A nanobody against a Latilactobacillus head-tail connector protein

A methionine on one of the target's helices, a turn along from a phenylalanine, offered a flexible, greasy side chain in the middle of the site. The target was a head-tail connector protein from Latilactobacillus, possibly just one domain of it, and the binder was a 122-residue nanobody. All structures and effects on binding described here were computed, not measured, and may be mistaken.

Target sequence: MADERIAEILETVKMNLRIDWKDDDGLIKHKIKRSFKYFETITGATLDFDDDSAELELLLERVRYDWNNALDDFEVNFKREIFALIMTKAVEAEPNGED

Starting nanobody: QVQLVESGGGLVQPGGSLRLSCAASGFTEGPNIMGWYRQAPGKQRELVARFSSDGLTNYADSVKGRFTISGDNAKNTVYLQMNSLKPEDTAVYYCNALRIILGRHPKVYSYWGQGTQVTVSS

Predicted structure:
Amino acid sequence: MADERIAEILETVKMNLRIDWKDDDGLIKHKIKRSFKYFETITGATLDFDDDSAELELLLERVRYDWNNALDDFEVNFKREIFALIMTKAVEAEPNGED
Amino acid sequence: QVQLVESGGGLVQPGGSLRLSCAASGFTEGPNIMGWYRQAPGKQRELVARFSSDGLTNYADSVKGRFTISGDNAKNTVYLQMNSLKPEDTAVYYCNALRIILGRHPKVYSYWGQGTQVTVSS
Repeated sequence: MADERIAEILETVKMNLRIDWKDDDGLIKHKIKRSFKYFETITGATLDFDDDSAELELLLERVRYDWNNALDDFEVNFKREIFALIMTKAVEAEPNGED
Repeated sequence: QVQLVESGGGLVQPGGSLRLSCAASGFTEGPNIMGWYRQAPGKQRELVARFSSDGLTNYADSVKGRFTISGDNAKNTVYLQMNSLKPEDTAVYYCNALRIILGRHPKVYSYWGQGTQVTVSS
């Protein structure tokens, strides 16, 4: 994910969480990057996270749960949406790239 | 050891029907998602349909309305009912199963069958 896109997502996260200080930007970026890796791992795909996409909505929710020390509850609450994302986005057939 | 065994392929005329089956064995916990891919000669393997253990489905646009995926979770088996078959559906059809372990460090294990030939020819 490009650094410019991470910075855009950071501002969206801060708006949603009502954070107007900069001291936690590094921590929040780390949580964003972990959530990118999470969705990339479970789908095996490069996701666009376009504005209004299902994957962006799920990423924003996962970061919010992470921020609130409730990350273990994210999958319980969004299991169906997570699997719907996998059903539509996963790429399984590309074994030759696994080298 | 995990194994996926496809059956039900064959030769059929255009407009005909076939029903594919894929039985998964060797899972200590059943797979979360099973599905069908196909590969025609000279083409890349493409998704046909997926079925989740809680009943979600997804289809390639080219087969919507003609193919139906269903499953029997107790038997770890998935079926593909293929109706209104066209010559363009000719391919080797592969069963795929995913075992997805969620959590902070998720893991995905992918398993493939050997394939079953479907030929649609007049």

Residues are numbered sequentially along each chain, not by an antibody scheme, and mutations always refer to the nanobody. In the starting model, the target's Met87 was surrounded by Ile33 of CDR1 and Arg50, Ser52, Leu56 and Asn58 of CDR2. CDR3 reached across to the target's Tyr38, Thr41 and Ile42, and its Arg104 formed a salt bridge with the target's Asp72. Each design was made from the running best and compared with it.

N32D, in CDR1, was predicted to be neutral. Aspartate lay against the target's Phe83 just as the similarly shaped asparagine had. The nanobody's Arg50 lost a hydrogen bond and its Leu56 a contact, at no evident cost. The starting design remained the running best.

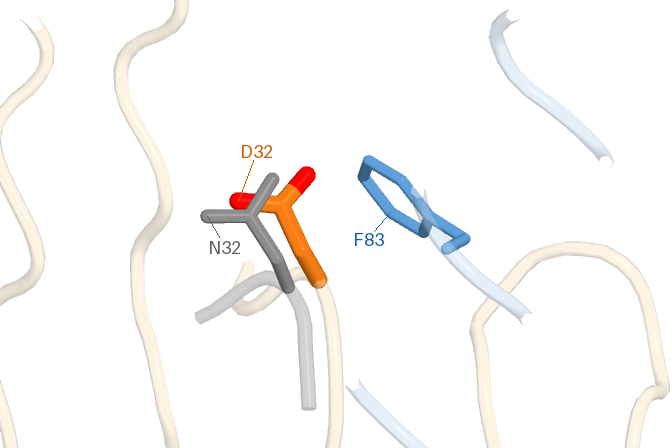
N32D beside the target's Phe83, with the old side chain in gray, the new one in orange and target residues in blue. Here and below, any dashes link polar atoms that lie close in one sampled model; a bond that most other predictions lack is treated as absent in the text.

P106E, in CDR3, improved predicted binding. Proline had rested on the target's Tyr38, Thr41 and Ile42. Glutamate kept all three contacts and added a salt bridge to the target's Arg34, probably because its methylenes could cover the patch while its carboxylate reached the charge beyond. The nanobody's Leu102 also gained contact with target Ile42, and its Arg104 made a backbone hydrogen bond with Arg34. This became the running best.

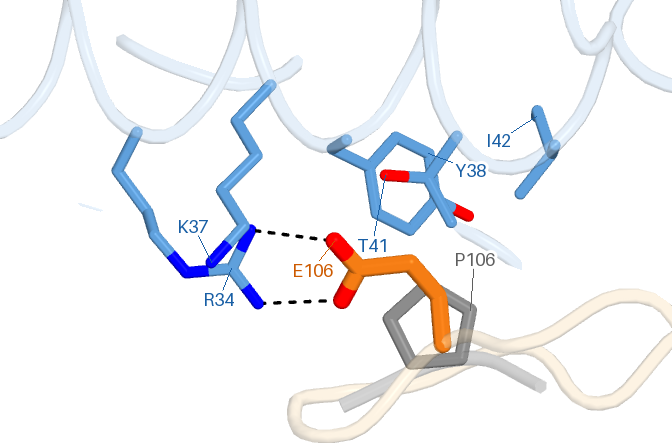
P106E with the target's Arg34, Lys37, Tyr38, Thr41 and Ile42.

L56Q/Y109W outperformed that design in silico, and both mutations were carried forward. In CDR2, Leu56 had lain against the target's Phe83, Ala84 and Met87. Glutamine kept Ala84, leaned on target Arg80 and hydrogen-bonded to its backbone, while the nanobody's Asp54 gained a salt bridge to the same arginine. In CDR3, Tyr109 had made no lasting contact, and tryptophan only grazed target Asp99. The polar network around Arg80 seemed the likelier source of the gain, though the mutations were not separated.

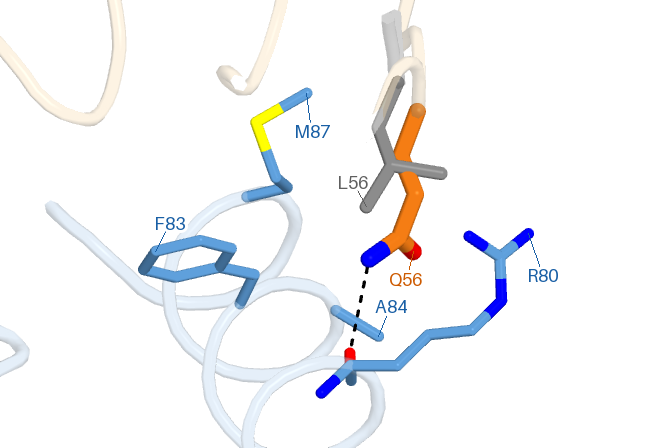
L56Q with the target's Arg80, Phe83, Ala84 and Met87.

With S52R/E106P, computed binding went down sharply, and the pair was discarded. The complex could not be modelled with confidence, so there were no new contacts to inspect. Restoring proline removed the carboxylate that had paired with target Arg34, but proline had been compatible with docking at the start. That cast suspicion on Arg52, a long, charged side chain where a small serine had fitted against the target's Phe83 and Met87.

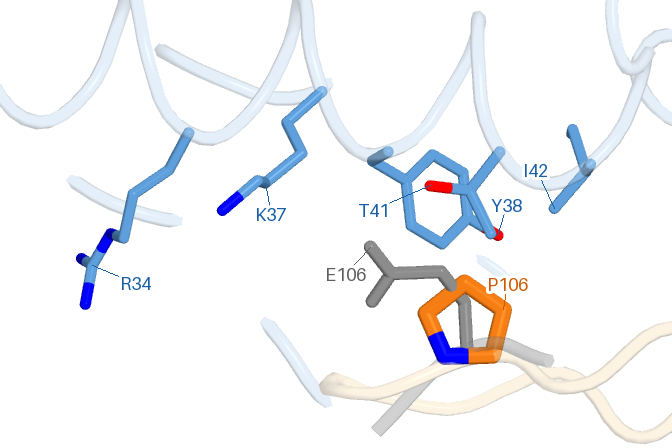
E106P with the target's Arg34, Lys37, Tyr38, Thr41 and Ile42.

L102K/W109N was predicted to be strongly deleterious and was also dropped. Again no reliable placement of the nanobody emerged. Leu102 had nestled among the target's Ile42, Glu75, Ile82 and Phe83, with a backbone hydrogen bond to Tyr38, whereas Trp109 had hardly met the target. Putting a charge into that largely hydrophobic pocket was the more plausible cause, even with Glu75 nearby.

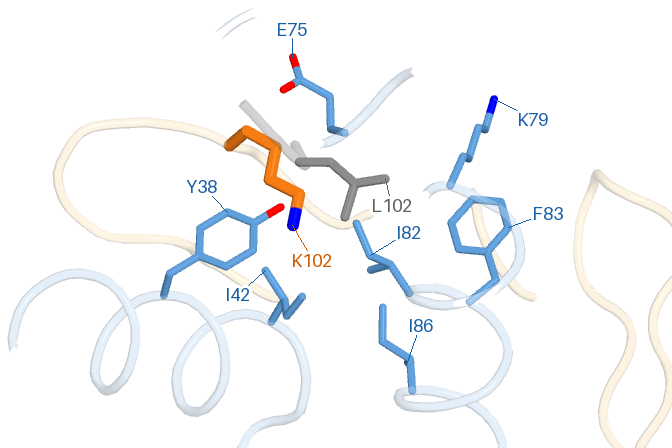
L102K, with the variant laid onto the earlier design's pose, among the target's Tyr38, Ile42, Glu75, Lys79, Ile82, Phe83 and Ile86.

N58V left predicted binding essentially unchanged and was not adopted. Asparagine and valine both leaned on the target's Met87, suggesting that this CDR2 position did not need its amide.

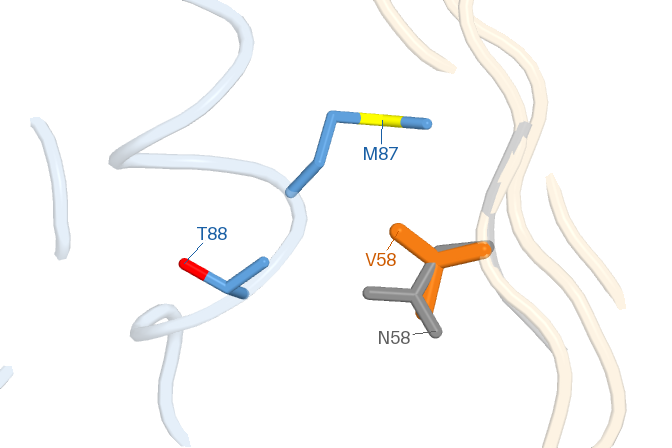
N58V beside the target's Met87 and Thr88.

S52A/I101N was predicted to bind better and became the running best. Serine had touched the target's Phe83 and Met87, and alanine kept only Met87. At position 101 in CDR3, asparagine brushed target Ile42 as lightly as isoleucine had. The nanobody's Arg50 lost hydrogen bonds to the backbone of target Met87 and Ala90, and its Arg45 left target Glu92. These contacts did not explain the gain. A methyl may suit methionine better than a hydroxyl does, but neither mutation could be credited alone.

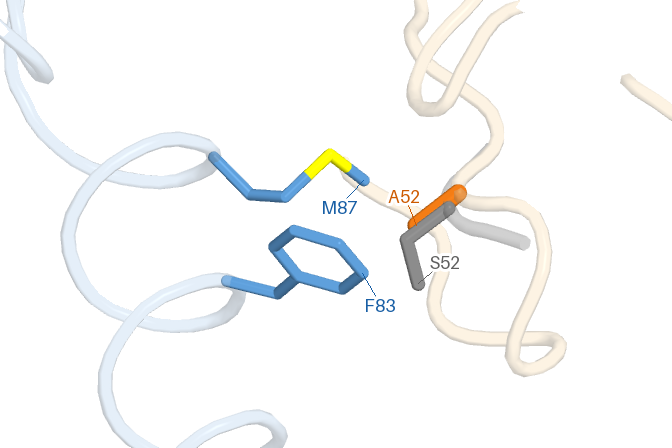
S52A beside the target's Phe83 and Met87.

L102M/E106D underperformed by a wide margin in silico and was set aside. Methionine kept the target's Glu75, Ile82 and Phe83 and picked up Lys79, but lost Ile42 and the backbone hydrogen bond to Tyr38. Aspartate, one methylene shorter than glutamate, lost both Ile42 and the salt bridge to target Arg34, and the nanobody's Arg104 let go of Arg34 too. Both substitutions were conservative on paper, yet together they appeared to loosen CDR3 from this helix.

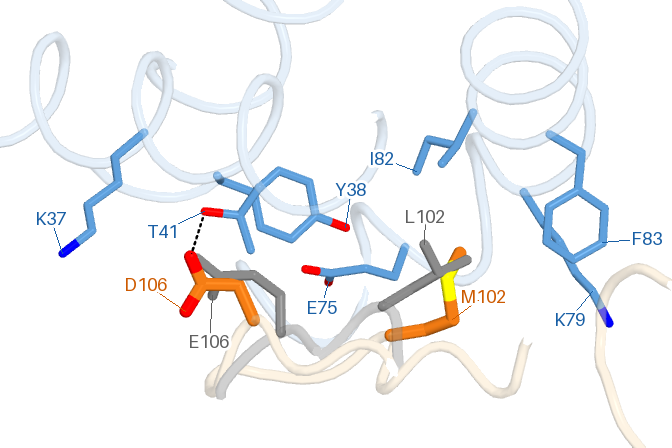
L102M and E106D with the target's Lys37, Tyr38, Thr41, Glu75, Lys79, Ile82 and Phe83.

S110T, near the end of CDR3, was predicted to be neutral, and the running best stood. Serine had only skimmed Glu98 and Asp99 in the target's acidic tail, and threonine made no persistent contact, so there was apparently little to lose.

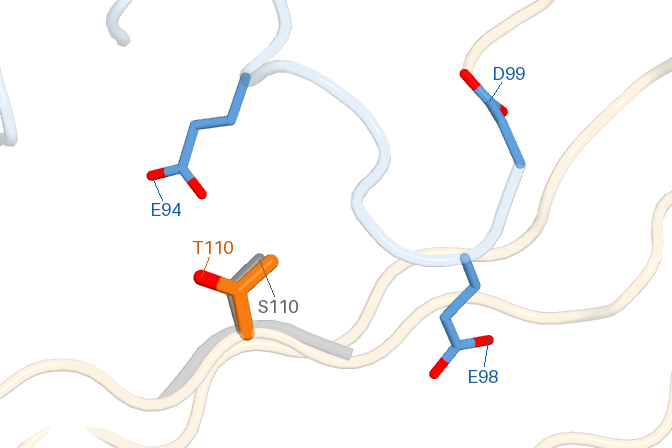
S110T near the target's Glu94, Glu98 and Asp99.

R50G/T57E greatly reduced predicted binding and was not kept. Arg50 had lain along the target's Met87 and hydrogen-bonded to the backbone of Ile86. Glycine retained only a faint touch on Met87, and Glu57 lost the slight one that threonine had made. The nanobody shifted, bringing its framework Tyr37 onto Met87 and its Ile33 from Ile86 to Phe83, while Asn32 and Ala52 lost their contacts. Removing the arginine probably took away a support for the pose, although the new acid may have contributed.

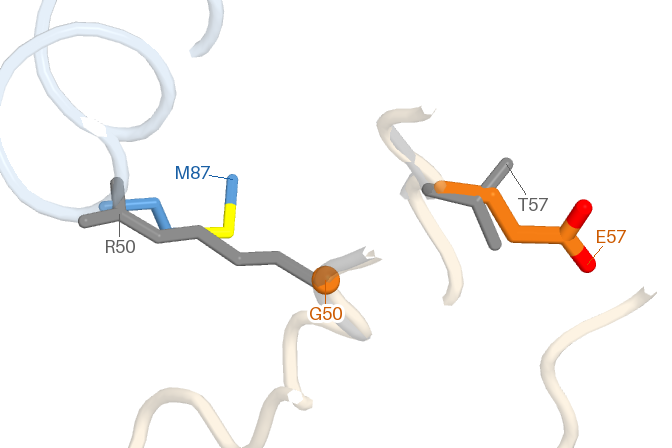
R50G and T57E near the target's Met87, with the old binder laid onto the new pose.

D54W/N58D was predicted to bind worse, so the running best stayed. Tryptophan still touched the target's Phe83 but could not replace the salt bridge from Asp54 to target Arg80, and the nanobody's Gln56 moved off Arg80 onto Met87. Asp58 made only glancing contact with Met87, and Ile33 lost target Ile86. A regained hydrogen bond from Arg50 to the Met87 backbone did not make up the difference. The broken Arg80 network was a reasonable explanation, as was a charge next to the methionine.

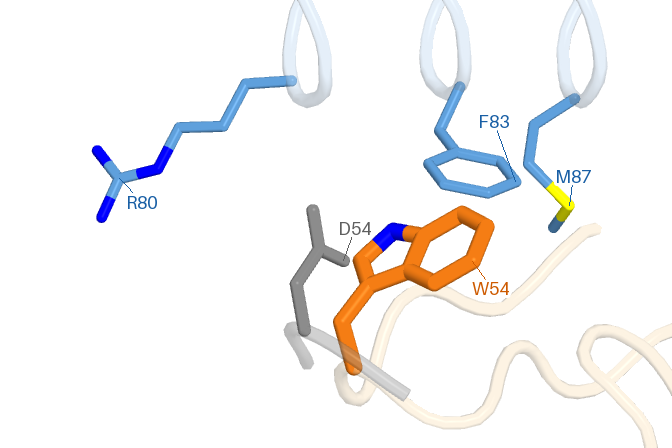
D54W with the target's Arg80, Phe83 and Met87.

N32D, tried on this newer background, again left predicted binding about the same and was not retained. Either side chain rested on the target's Phe83, consistent with a contact that depended more on size than on charge.

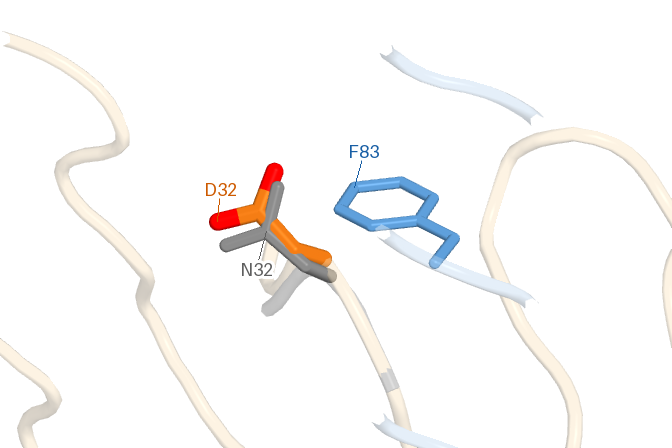
N32D beside the target's Phe83.

Computed binding fell steeply with Q56W/N101L, which went no further. No trustworthy model of the complex was obtained. Tryptophan removed the glutamine that had hydrogen-bonded to the backbone of target Arg80, and put a large ring system by Ala84. Since the smaller leucine had been accommodated at 56, and isoleucine at 101, the bulk of Trp56 was the more likely problem, though that remained an inference.

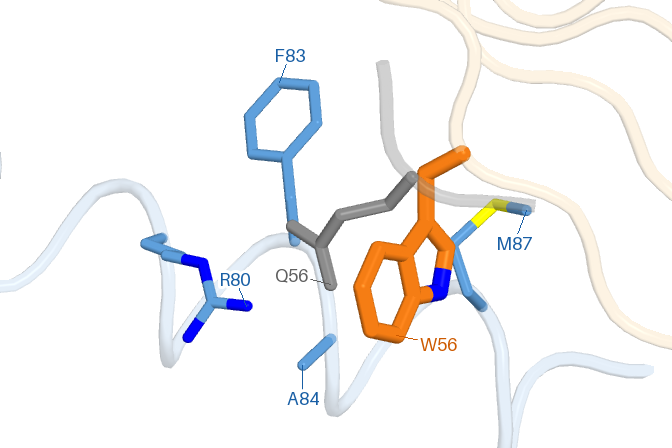
Q56W with the target's Arg80, Phe83, Ala84 and Met87.

G30S was predicted to be neutral and was not taken up. Neither glycine nor serine at this CDR1 position engaged the target in any sustained way.

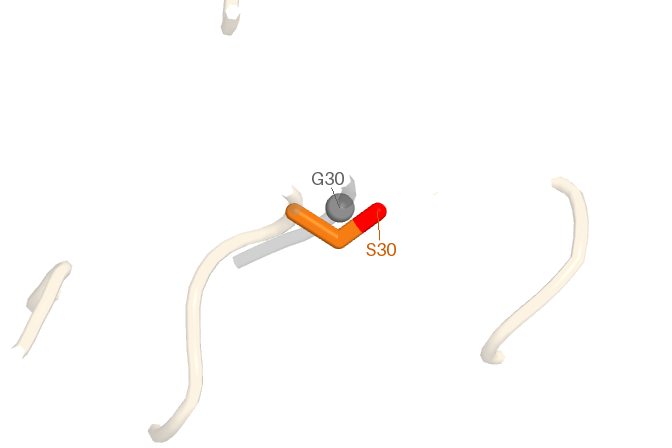
G30S, with no target residue close enough to be drawn.

I100T/S110N was predicted to bind much worse and was rejected. In CDR3, threonine still met the target's Ile86, but with less hydrophobic surface than isoleucine had offered. Asn110 grazed the target's Val91, Glu92, Glu94 and Asn96, in place of Glu98 and Asp99. The pose moved, and the nanobody's Arg104 lost both its backbone hydrogen bond with target Arg34 and its salt bridge to Asp72. Position 110 had tolerated threonine, which pointed toward position 100 without clearing the asparagine.

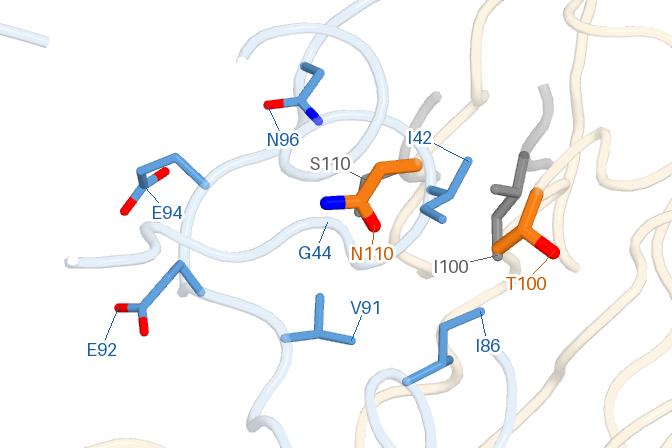
I100T and S110N, with the old binder laid onto the new pose, near the target's Ile42, Gly44, Ile86, Val91, Glu92, Glu94 and Asn96.

R50F/L102I fell far short of the running best in silico and was abandoned. Phenylalanine lay on the target's Ala84 and Met87 but could not make arginine's hydrogen bond to Ile86. Ile102 kept most of leucine's contacts, losing only target Ile42. The nanobody slid much as it had with Gly50, its Tyr37 arriving on Met87 and its Ile33 trading Ile86 for Phe83. A similar shift with both a tiny and a large replacement suggested that Arg50 helped set the register, although Ile102 may have added to the loss.

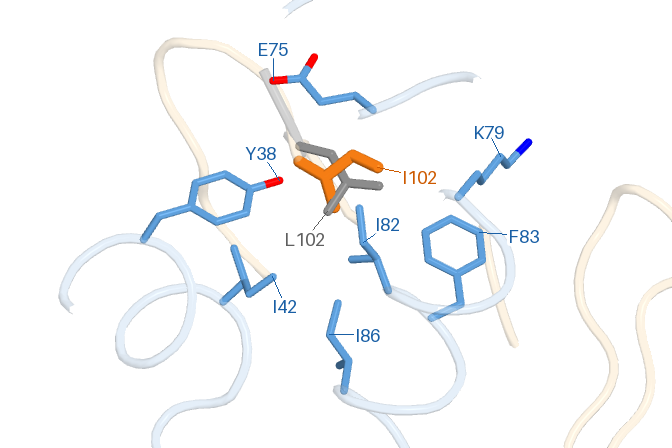
L102I among the target's Tyr38, Ile42, Glu75, Lys79, Ile82, Phe83 and Ile86.

N32G/I33K was predicted to be severely deleterious, and neither mutation was kept. The docking became too uncertain to yield contacts. Glycine removed the side chain that had touched target Phe83, while lysine brought a charge to where isoleucine had covered the target's Ile86 and Met87. Either could have unsettled CDR1, with the charge on a hydrophobic surface the more obvious suspect.

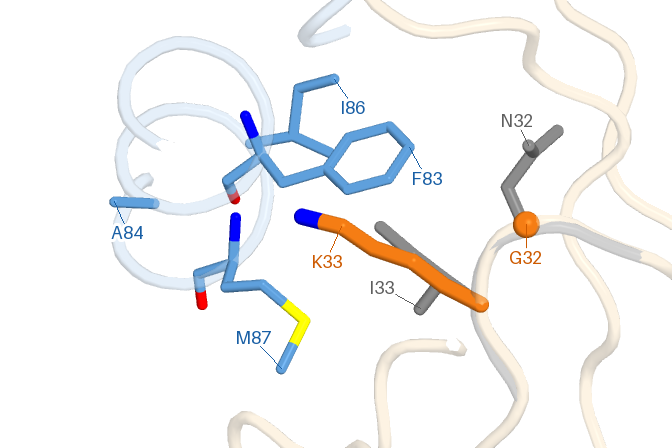
N32G and I33K, with the variant laid onto the earlier design's pose, near the target's Phe83, Ala84, Ile86 and Met87.

N58V, repeated on the current running best, again made no real difference to predicted binding and was left out. Valine simply took over asparagine's contact with the target's Met87.

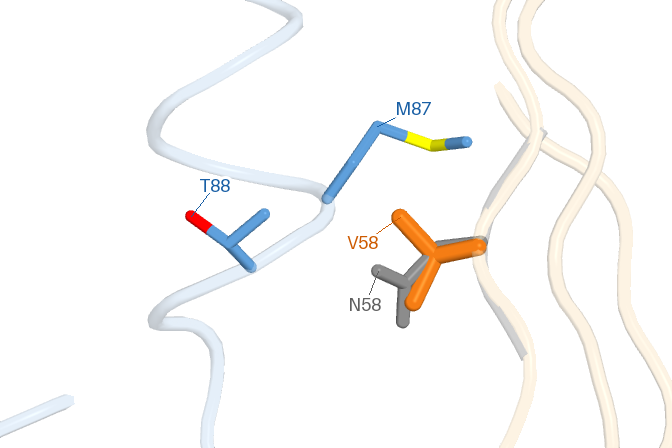
N58V beside the target's Met87 and Thr88.

The best design overall therefore carried S52A/L56Q/I101N/P106E/Y109W. It was predicted to bind far better than the starting nanobody, and its interface was modelled with confidence.

Final nanobody: QVQLVESGGGLVQPGGSLRLSCAASGFTEGPNIMGWYRQAPGKQRELVARFASDGQTNYADSVKGRFTISGDNAKNTVYLQMNSLKPEDTAVYYCNALRINLGRHEKVWSYWGQGTQVTVSS

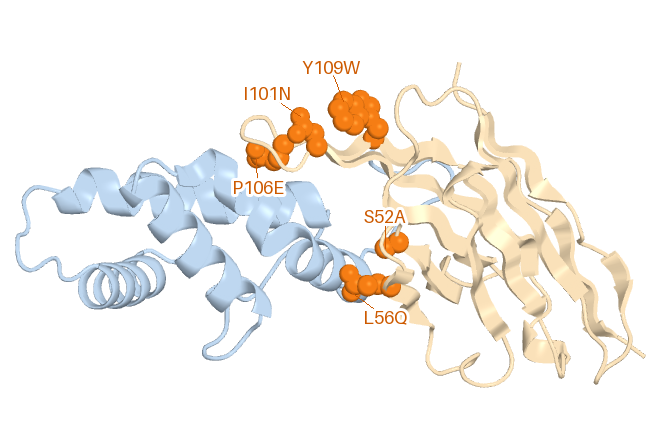
The whole final complex, with the target in pale blue, the binder in pale orange and the side chains that differ from the start as orange spheres.

Taken together, the predictions favored a binder that covered the target's hydrophobic center and paired with the charges around it. Over the target's Phe83, Ile86 and Met87, that meant aliphatic side chains at nanobody positions 33 and 100, a small residue at 52, and Arg50 bonded to the Ile86 backbone. Leucine at 102 was favored in the pocket formed by the target's Ile42, Ile82 and Phe83. At the rim, the preferred partners were Glu106 for target Arg34, Asp54 and Gln56 for target Arg80, and Arg104 for target Asp72. Glu106 had the clearest support, since its gain came from a single mutation. Nanobody positions 30, 32, 58 and 110 each accepted a modest substitution without benefit. The predictions argued against charges on the hydrophobic center, bulky residues at 52 or 56, a shorter acid at 106, and replacing Arg50, Asp54, Ile100 or Leu102, with the caution that each of these warnings came from mutations made in pairs.